Side-chain substitutions in a minibinder against YoeB

The target is a putative mRNA interferase, YoeB, from Bacteroidota. Its site is a mostly helical surface bordered by a strand, with exposed leucines and a tyrosine beside a run of acidic residues.

The target sequence is: MEDETYKLKYSDEYLNHLKKHLKSGQRKVLAKIDSLLDEIETHPTTGTGQVEPLKGYGERNVYSRRIDKKHRLTYEVFEEERYIEILSAYGHYE

The starting minibinder, 89 residues long, is: NYEIYEVYLKNGNYVARLDSPEAYEFIKELYMLLEFRGITPEVYKKLSPRSKRRIKELLEALIDFSMDDEEIKKELKEALEKLLALYEQ

A model of the two together, with the target as the first chain:
């Protein structure tokens, strides 16, 4: 039985954020991001991290999940194309 | 003198020789990322093919994002292949 998963694509902003976490030795942050991506790949709108759709993107299906107190993971779901673009993983607005 | 850029795993296993210091430093950062995520060779061997593909795709994306020189990118992708092949052994 083949897995029905979304293809993950990584924005340049996300890759820059990942490099920042790596260079600062943020082991727990990196582990949490990996855990969230595993859920996102299979059930992008449910799961851990206080999943929340972000308004203000018009018709774009953008969601947020909590990494920790300081950081959120944001991503856009392209349901018909079956892929997800990971947008950011550093900071958040309160 | 000519400096040799050889990469080893924490357990001492040889991974690859690199021709450039920039590639040498970056492949070590990729190895450190795997370690920070708790992905040891023992863990990696037990991962599904999907999970292994995701890891490889992410690391290749980091190489492409982080480097401008096509020869350095090629060198790094070859070293990455050797690293992951060693994880499979």

The binder meets this site with helices 1 and 3. Every structure here is computed, and every verdict on binding comes from a prediction about the interface, with nothing measured. Each trial is compared with the parent sequence, the best design so far, which is replaced only when a variant comes out ahead.

1. What does R54I do, given that Arg54 on binder helix 3 forms salt bridges with target Asp34, Asp38 and Glu41? Computed binding goes down, and the variant has no reliable placement on the target. A short, uncharged isoleucine probably leaves this acidic patch without a partner it needs in the starting design.

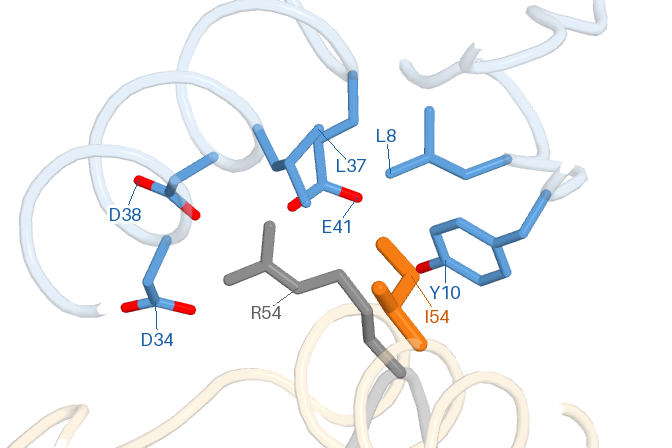
R54I is shown with the old side chain in gray, the new one in orange, and target residues, including Asp34, Asp38 and Glu41, in blue. These views use one predicted model apiece and draw its polar contacts as dashes; the text goes by what most predictions agree on, which may be fewer bonds.

2. What happens when E35W and L58K come together? Glu35 on binder helix 1 has no consistent target contact, while Leu58 on helix 3 rests against target Tyr10 and Leu18. The pair comes out far behind in the prediction, with no dependable pose. Burying a lysine in a hydrophobic patch is a plausible cause, but the tryptophan may share the blame.

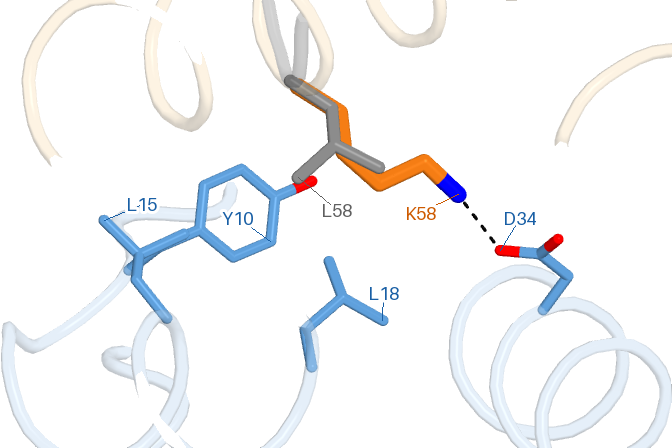
L58K is shown with target Tyr10, Leu15, Leu18 and Asp34.

3. How does L62F fare, where Leu62 on binder helix 3 touches target Leu15 and Leu18? Predicted binding is about the same, and the parent sequence stays. The ring touches both leucines and target Lys19, while binder Phe65 and Ser66 lose Lys19 and binder Leu33 loses target Leu30. The gain and losses may cancel.

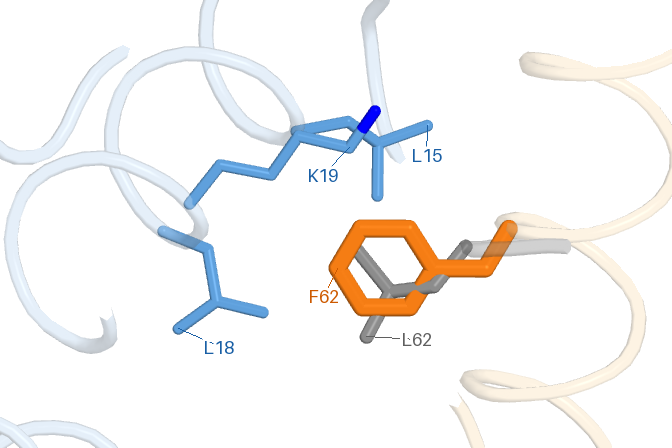
L62F is shown with target Leu15, Leu18 and Lys19.

4. What follows from R37D, when Arg37 on binder helix 1 forms a salt bridge with target Asp34? The substitution is expected to reduce affinity greatly, and no trustworthy pose emerges. The likely reason is repulsion between the new carboxylate and the target's acidic patch.

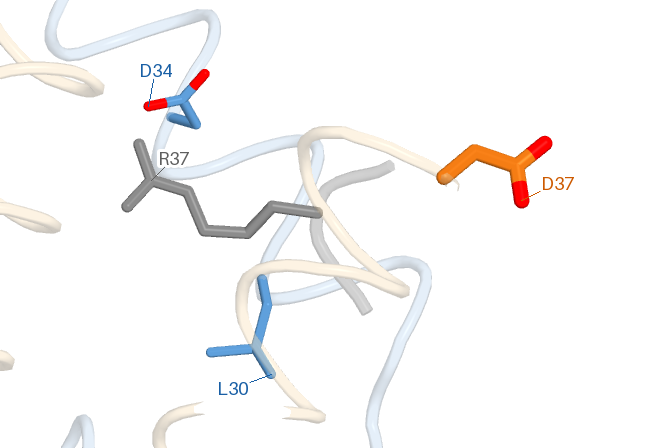
R37D, laid onto the earlier design's pose, is shown with target Leu30 and Asp34.

5. Phe65 on binder helix 3 lies across target Asp12, Leu15, Asn16 and Lys19, so what does F65P do? It is computed to be unfavorable, and the binder's position becomes uncertain. Proline removes a broad aromatic surface and lacks the backbone hydrogen that a helix uses, and either loss could matter.

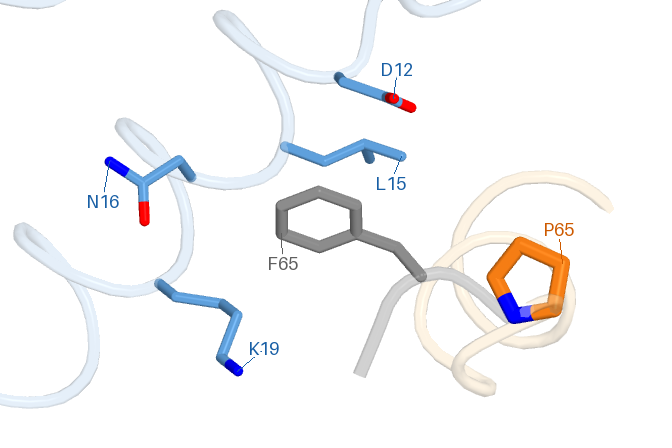
F65P, laid onto the earlier design's pose, is shown with target Asp12, Leu15, Asn16 and Lys19.

6. What about L58Y, at the binder leucine that meets target Tyr10 and Leu18? This variant falls behind in the prediction and has no well-defined pose. Tyrosine is bulkier and more rigid than leucine and carries a hydroxyl, so it probably fits this hydrophobic spot poorly.

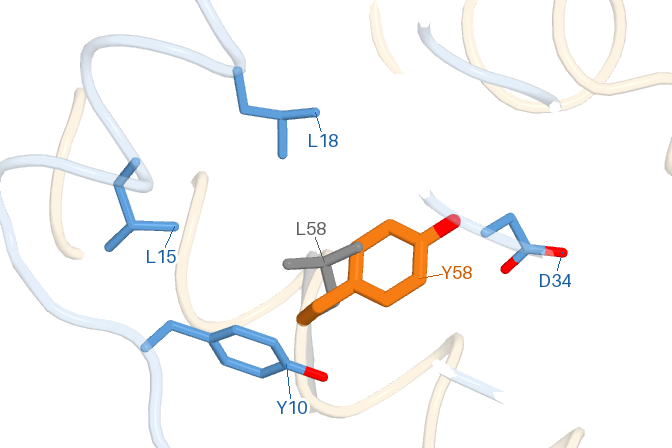
L58Y is shown with target Tyr10, Leu15, Leu18 and Asp34.

7. What does S51K do, given that Ser51 on binder helix 3 makes no lasting contact with the target? Computed binding goes up sharply, and the variant becomes the parent sequence. Lys51 forms a salt bridge with target Asp38, while binder Leu62 trades target Leu18 for Lys19. The longer, positive side chain apparently engages an acidic surface that serine cannot reach.

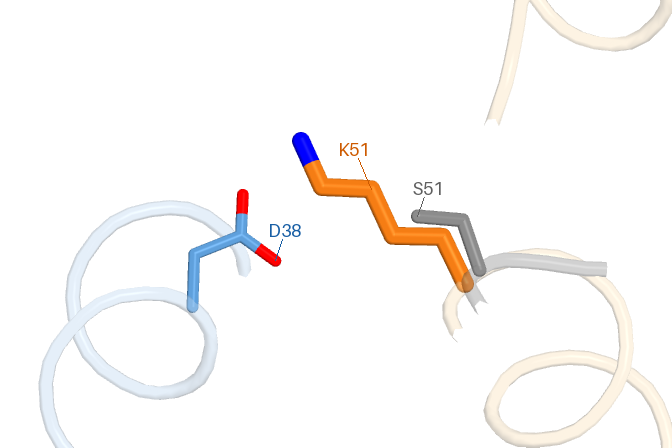
S51K is shown with target Asp38.

8. How does the charge reversal R53E fare, at another helix 3 residue without a regular target partner? The prediction hardly moves, and the substitution is not kept. Glu53 finds no partner either, which suggests that charge matters mainly where it faces the target.

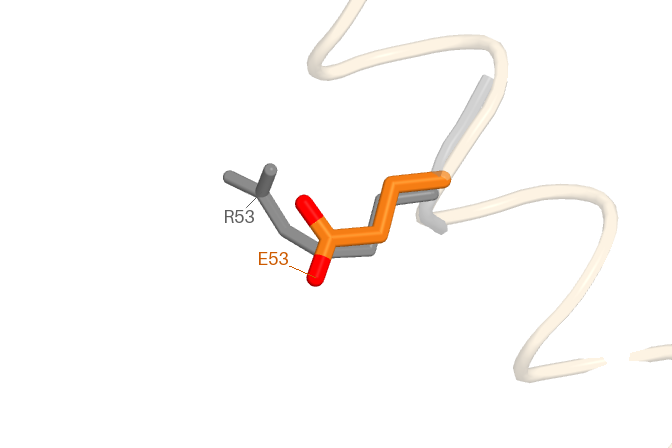
R53E is shown, with no target residue close enough to be drawn.

9. What comes of pairing R50K with L58M? Arg50 on binder helix 3 touches target Thr5 and forms a salt bridge with Glu41, while binder Leu58 sits against target Tyr10 and Leu18. Together the substitutions are expected to reduce affinity. Lys50 hydrogen-bonds to Thr5 but lacks the salt bridge, and Met58 keeps the leucine's neighbors. The cost could lie in the lost bridge, in a poorer fit by methionine, or in both.

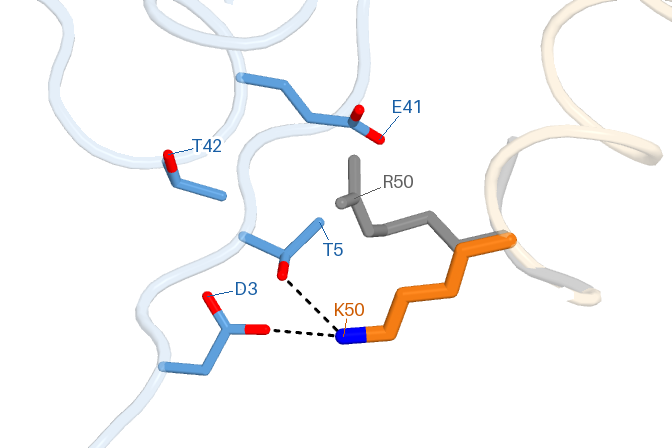
R50K is shown with target Asp3, Thr5, Glu41 and Thr42.

10. The binder's own Leu18 lies in a loop and has no stable target contact, so what does L18F do? Computed binding stays about level, and the parent sequence stands. Phenylalanine also stays off the target, presumably because this position lies outside the interface.

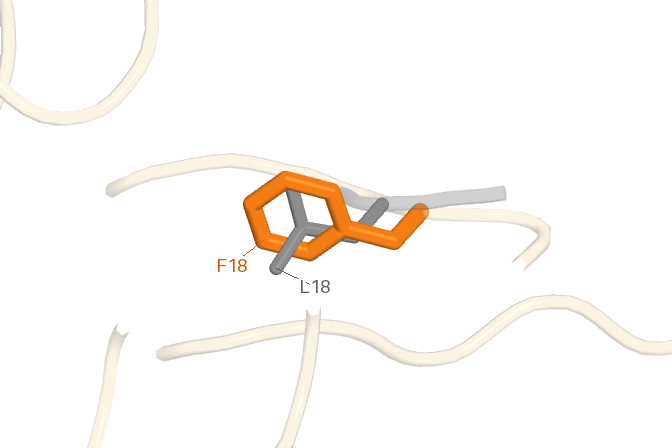
Binder substitution L18F is shown, with no target residue close enough to be drawn.

11. What happens with R50S, which replaces the binder arginine that meets target Thr5 and Glu41? It is computed to be roughly neutral, and arginine is retained. Ser50 only grazes target Glu2, Thr5 and Glu41. The salt bridge therefore seems dispensable, which casts suspicion on L58M in trial 9 without proving it responsible.

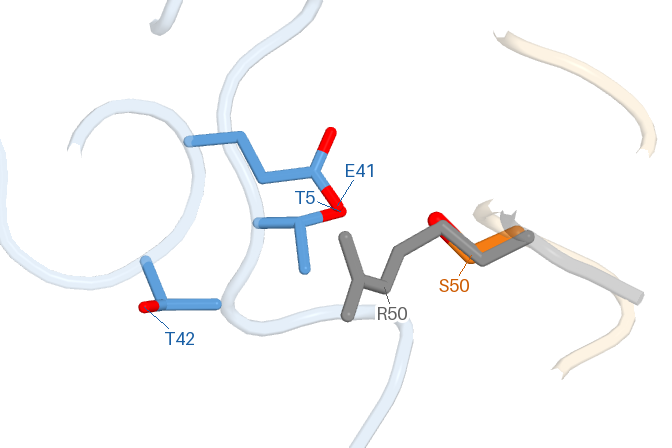
R50S is shown with target Thr5, Glu41 and Thr42.

12. How does R37N fare, when binder Arg37 now touches target Leu30 as well as pairing with Asp34? It comes out ahead in the prediction and joins the parent sequence. Asn37 lies against Asp34 without a salt bridge, and binder Arg54 loses its packing against target Glu41. These contacts do not explain the gain, though with Lys51 nearby, a positive charge here may be redundant.

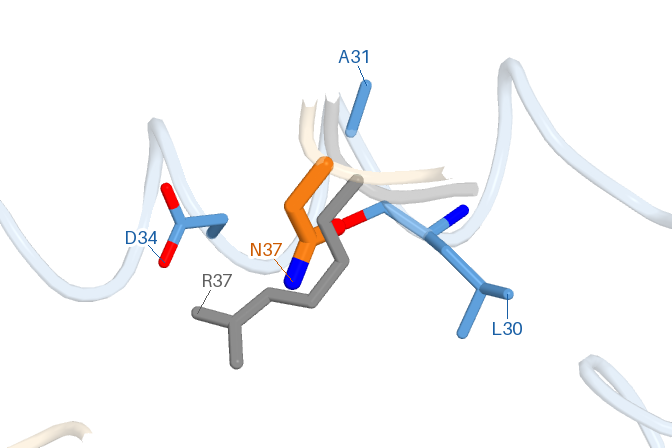
R37N is shown with target Leu30, Ala31 and Asp34.

13. What does N37Y do at the same position, where asparagine touches target Asp34? Computed binding drops steeply, so asparagine stays. Tyr37 contacts target Leu30 and Asp34, binder Arg54 gains a hydrogen bond to the backbone of target Leu37, and binder Leu62 loses target Lys19. The contacts offer no clear explanation, but a rigid ring may crowd this spot.

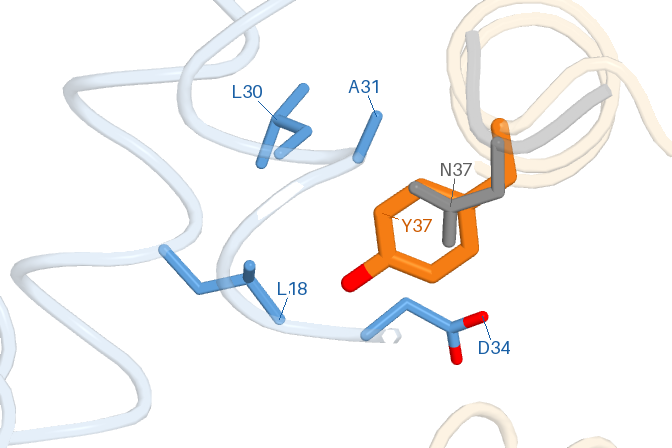
N37Y is shown with target Leu18, Leu30, Ala31 and Asp34.

14. Binder Lys51 now forms salt bridges with target Asp34 and Asp38, so what follows from K51R? The substitution is computed to be strongly unfavorable. Arg51 pairs only with Asp34, and the pose shifts. Binder Met32 and Phe36 leave target Leu22, which binder Asn37 now touches. Binder Leu33 trades target Leu30 for Lys23, and Phe36 gains a backbone hydrogen bond with target Arg27. Arginine's larger, flat head probably cannot reproduce lysine's geometry, despite having the same charge.

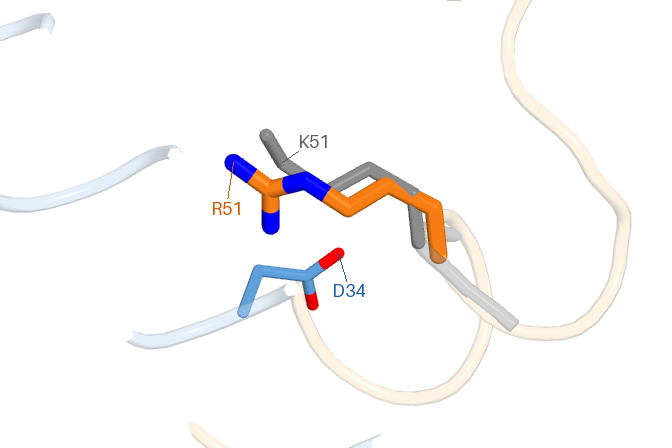
K51R is shown with target Asp34, with the old binder laid onto the new pose.

15. What happens when N37M is combined with L86A? Binder Asn37 touches target Asp34, while Leu86 on binder helix 4 has no persistent target contact. The pair is expected to enhance affinity, and both substitutions enter the parent sequence. Met37 settles against target Leu30, binder Lys51 adds packing against target Asp38, and Ala86 stays off the target. A flexible hydrophobic chain plausibly suits Leu30, although neither substitution is tested alone.

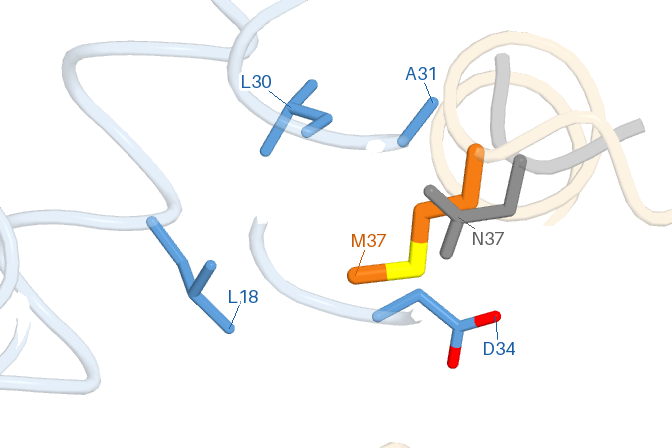
N37M is shown with target Leu18, Leu30, Ala31 and Asp34.

16. What about E35S with F36Y, where binder Glu35 just brushes target Arg27 and binder Phe36 covers target Leu22, Gly25, Arg27 and Leu30? Predicted affinity is essentially unchanged, and neither is carried forward. Tyr36 keeps the same neighbors, Ser35 has no regular contact, and binder Arg54 loses a hydrogen bond to the backbone of target Asp34. Either aromatic ring seems able to cover this patch.

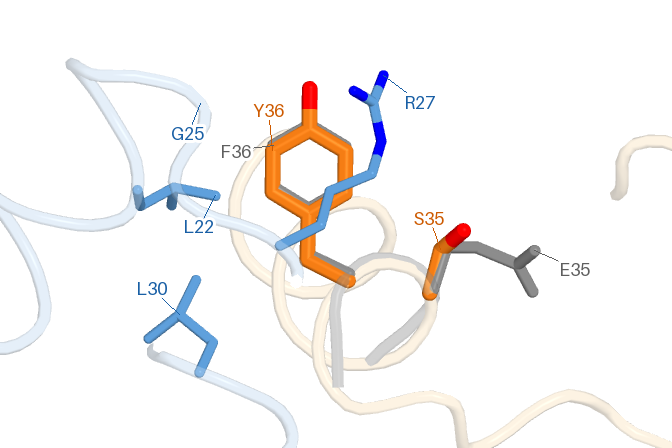
F36Y and E35S are shown with target Leu22, Gly25, Arg27 and Leu30.

17. How does L62Q fare, with binder Leu62 lying against target Leu15 and Lys19? It comes out about even in the prediction, so leucine remains. Gln62 touches Leu15 and hydrogen-bonds to its backbone, while binder Met37 gains target Leu18 and binder Leu33 loses target Leu22. Taken with L62F, this suggests a position that accepts varied chemistry.

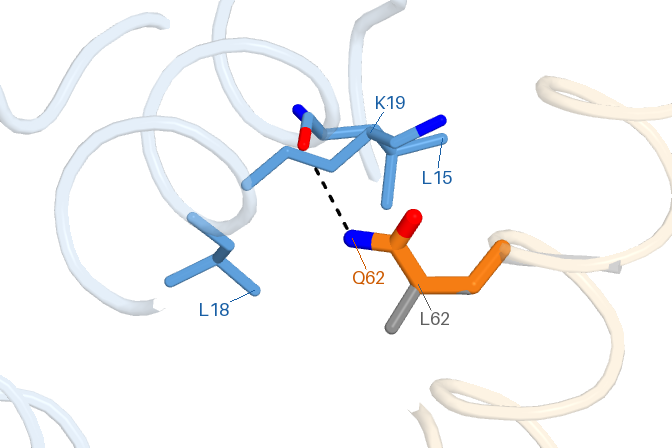
L62Q is shown with target Leu15, Leu18 and Lys19.

18. What does A61K do, where Ala61 on binder helix 3 touches target Leu15? Computed binding holds about steady, and the parent sequence is unchanged. Lys61 still touches Leu15, probably through its hydrocarbon stem. Elsewhere, binder Arg50 gains a hydrogen bond to the backbone of target Tyr6, and binder Arg54 loses its bond to the backbone of target Asp34.

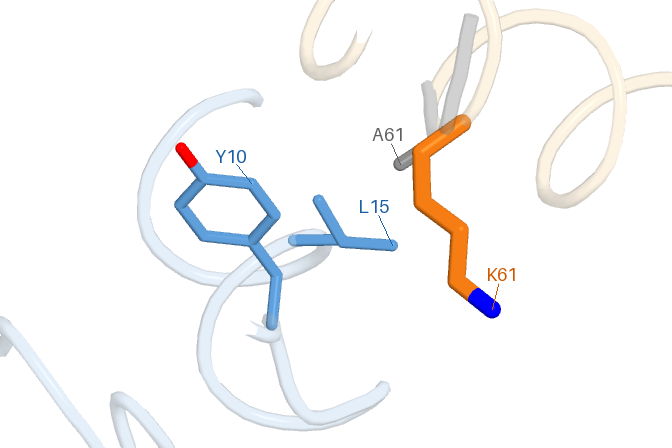
A61K is shown with target Tyr10 and Leu15.

19. What comes of R54Y? Binder Arg54 now lies against target Leu8, Leu37 and Asp38, hydrogen-bonds to the backbone of Asp34, and forms salt bridges with Asp34, Asp38 and Glu41. The prediction is about the same, and arginine stays. Tyr54 hydrogen-bonds to the backbone of target Tyr6 and rests on Glu41, while binder Glu57 loses its salt bridge with target Lys7. The contrast with R54I may reflect tyrosine's new contacts, or the presence of Lys51 at the acidic patch.

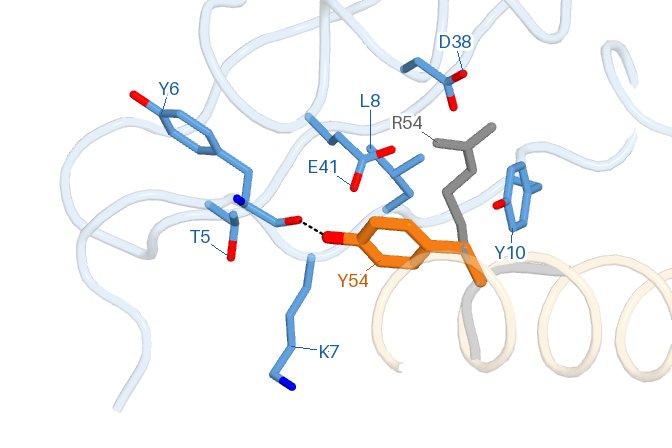
R54Y is shown with target residues including Tyr6, Lys7, Asp38 and Glu41.

The best design overall is the variant from trial 15. It differs from the start by S51K, R37M and L86A, comes out far ahead of it in the prediction, and has a confidently modelled interface.

Its sequence is: NYEIYEVYLKNGNYVARLDSPEAYEFIKELYMLLEFMGITPEVYKKLSPRKKRRIKELLEALIDFSMDDEEIKKELKEALEKLLAAYEQ

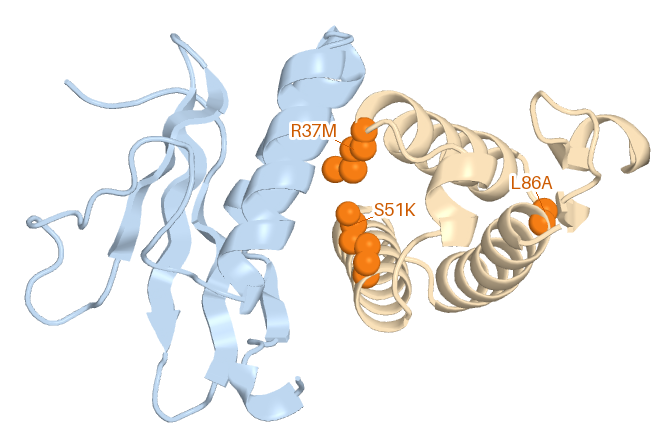
The final complex is shown with the target in pale blue, the binder in pale orange, and the side chains that differ from the start as orange spheres.

What, then, does this target want from a binder? The predictions favor positive charge on helix 3 facing target Asp34, Asp38 and Glu41, above all a lysine at binder position 51. Arg54 supports it, though tyrosine does about as well there in a design that has Lys51. Along the target's hydrophobic surface, they favor binder Leu58 against Tyr10 and Leu18, and binder Phe65 over Leu15. Binder Met32, Leu33 and an aromatic residue at 36 cover the area around target Leu22 and Leu30, although the first two are never varied. At binder position 37, a neutral, nonaromatic side chain such as asparagine or methionine fares best.

Binder positions 50, 61 and 62 appear more forgiving, as do 18 and 53 away from the interface. The predictions argue against aspartate or tyrosine at 37, arginine at 51, isoleucine at 54 in the starting design, proline at 65, and tyrosine or, less certainly, lysine or methionine at 58.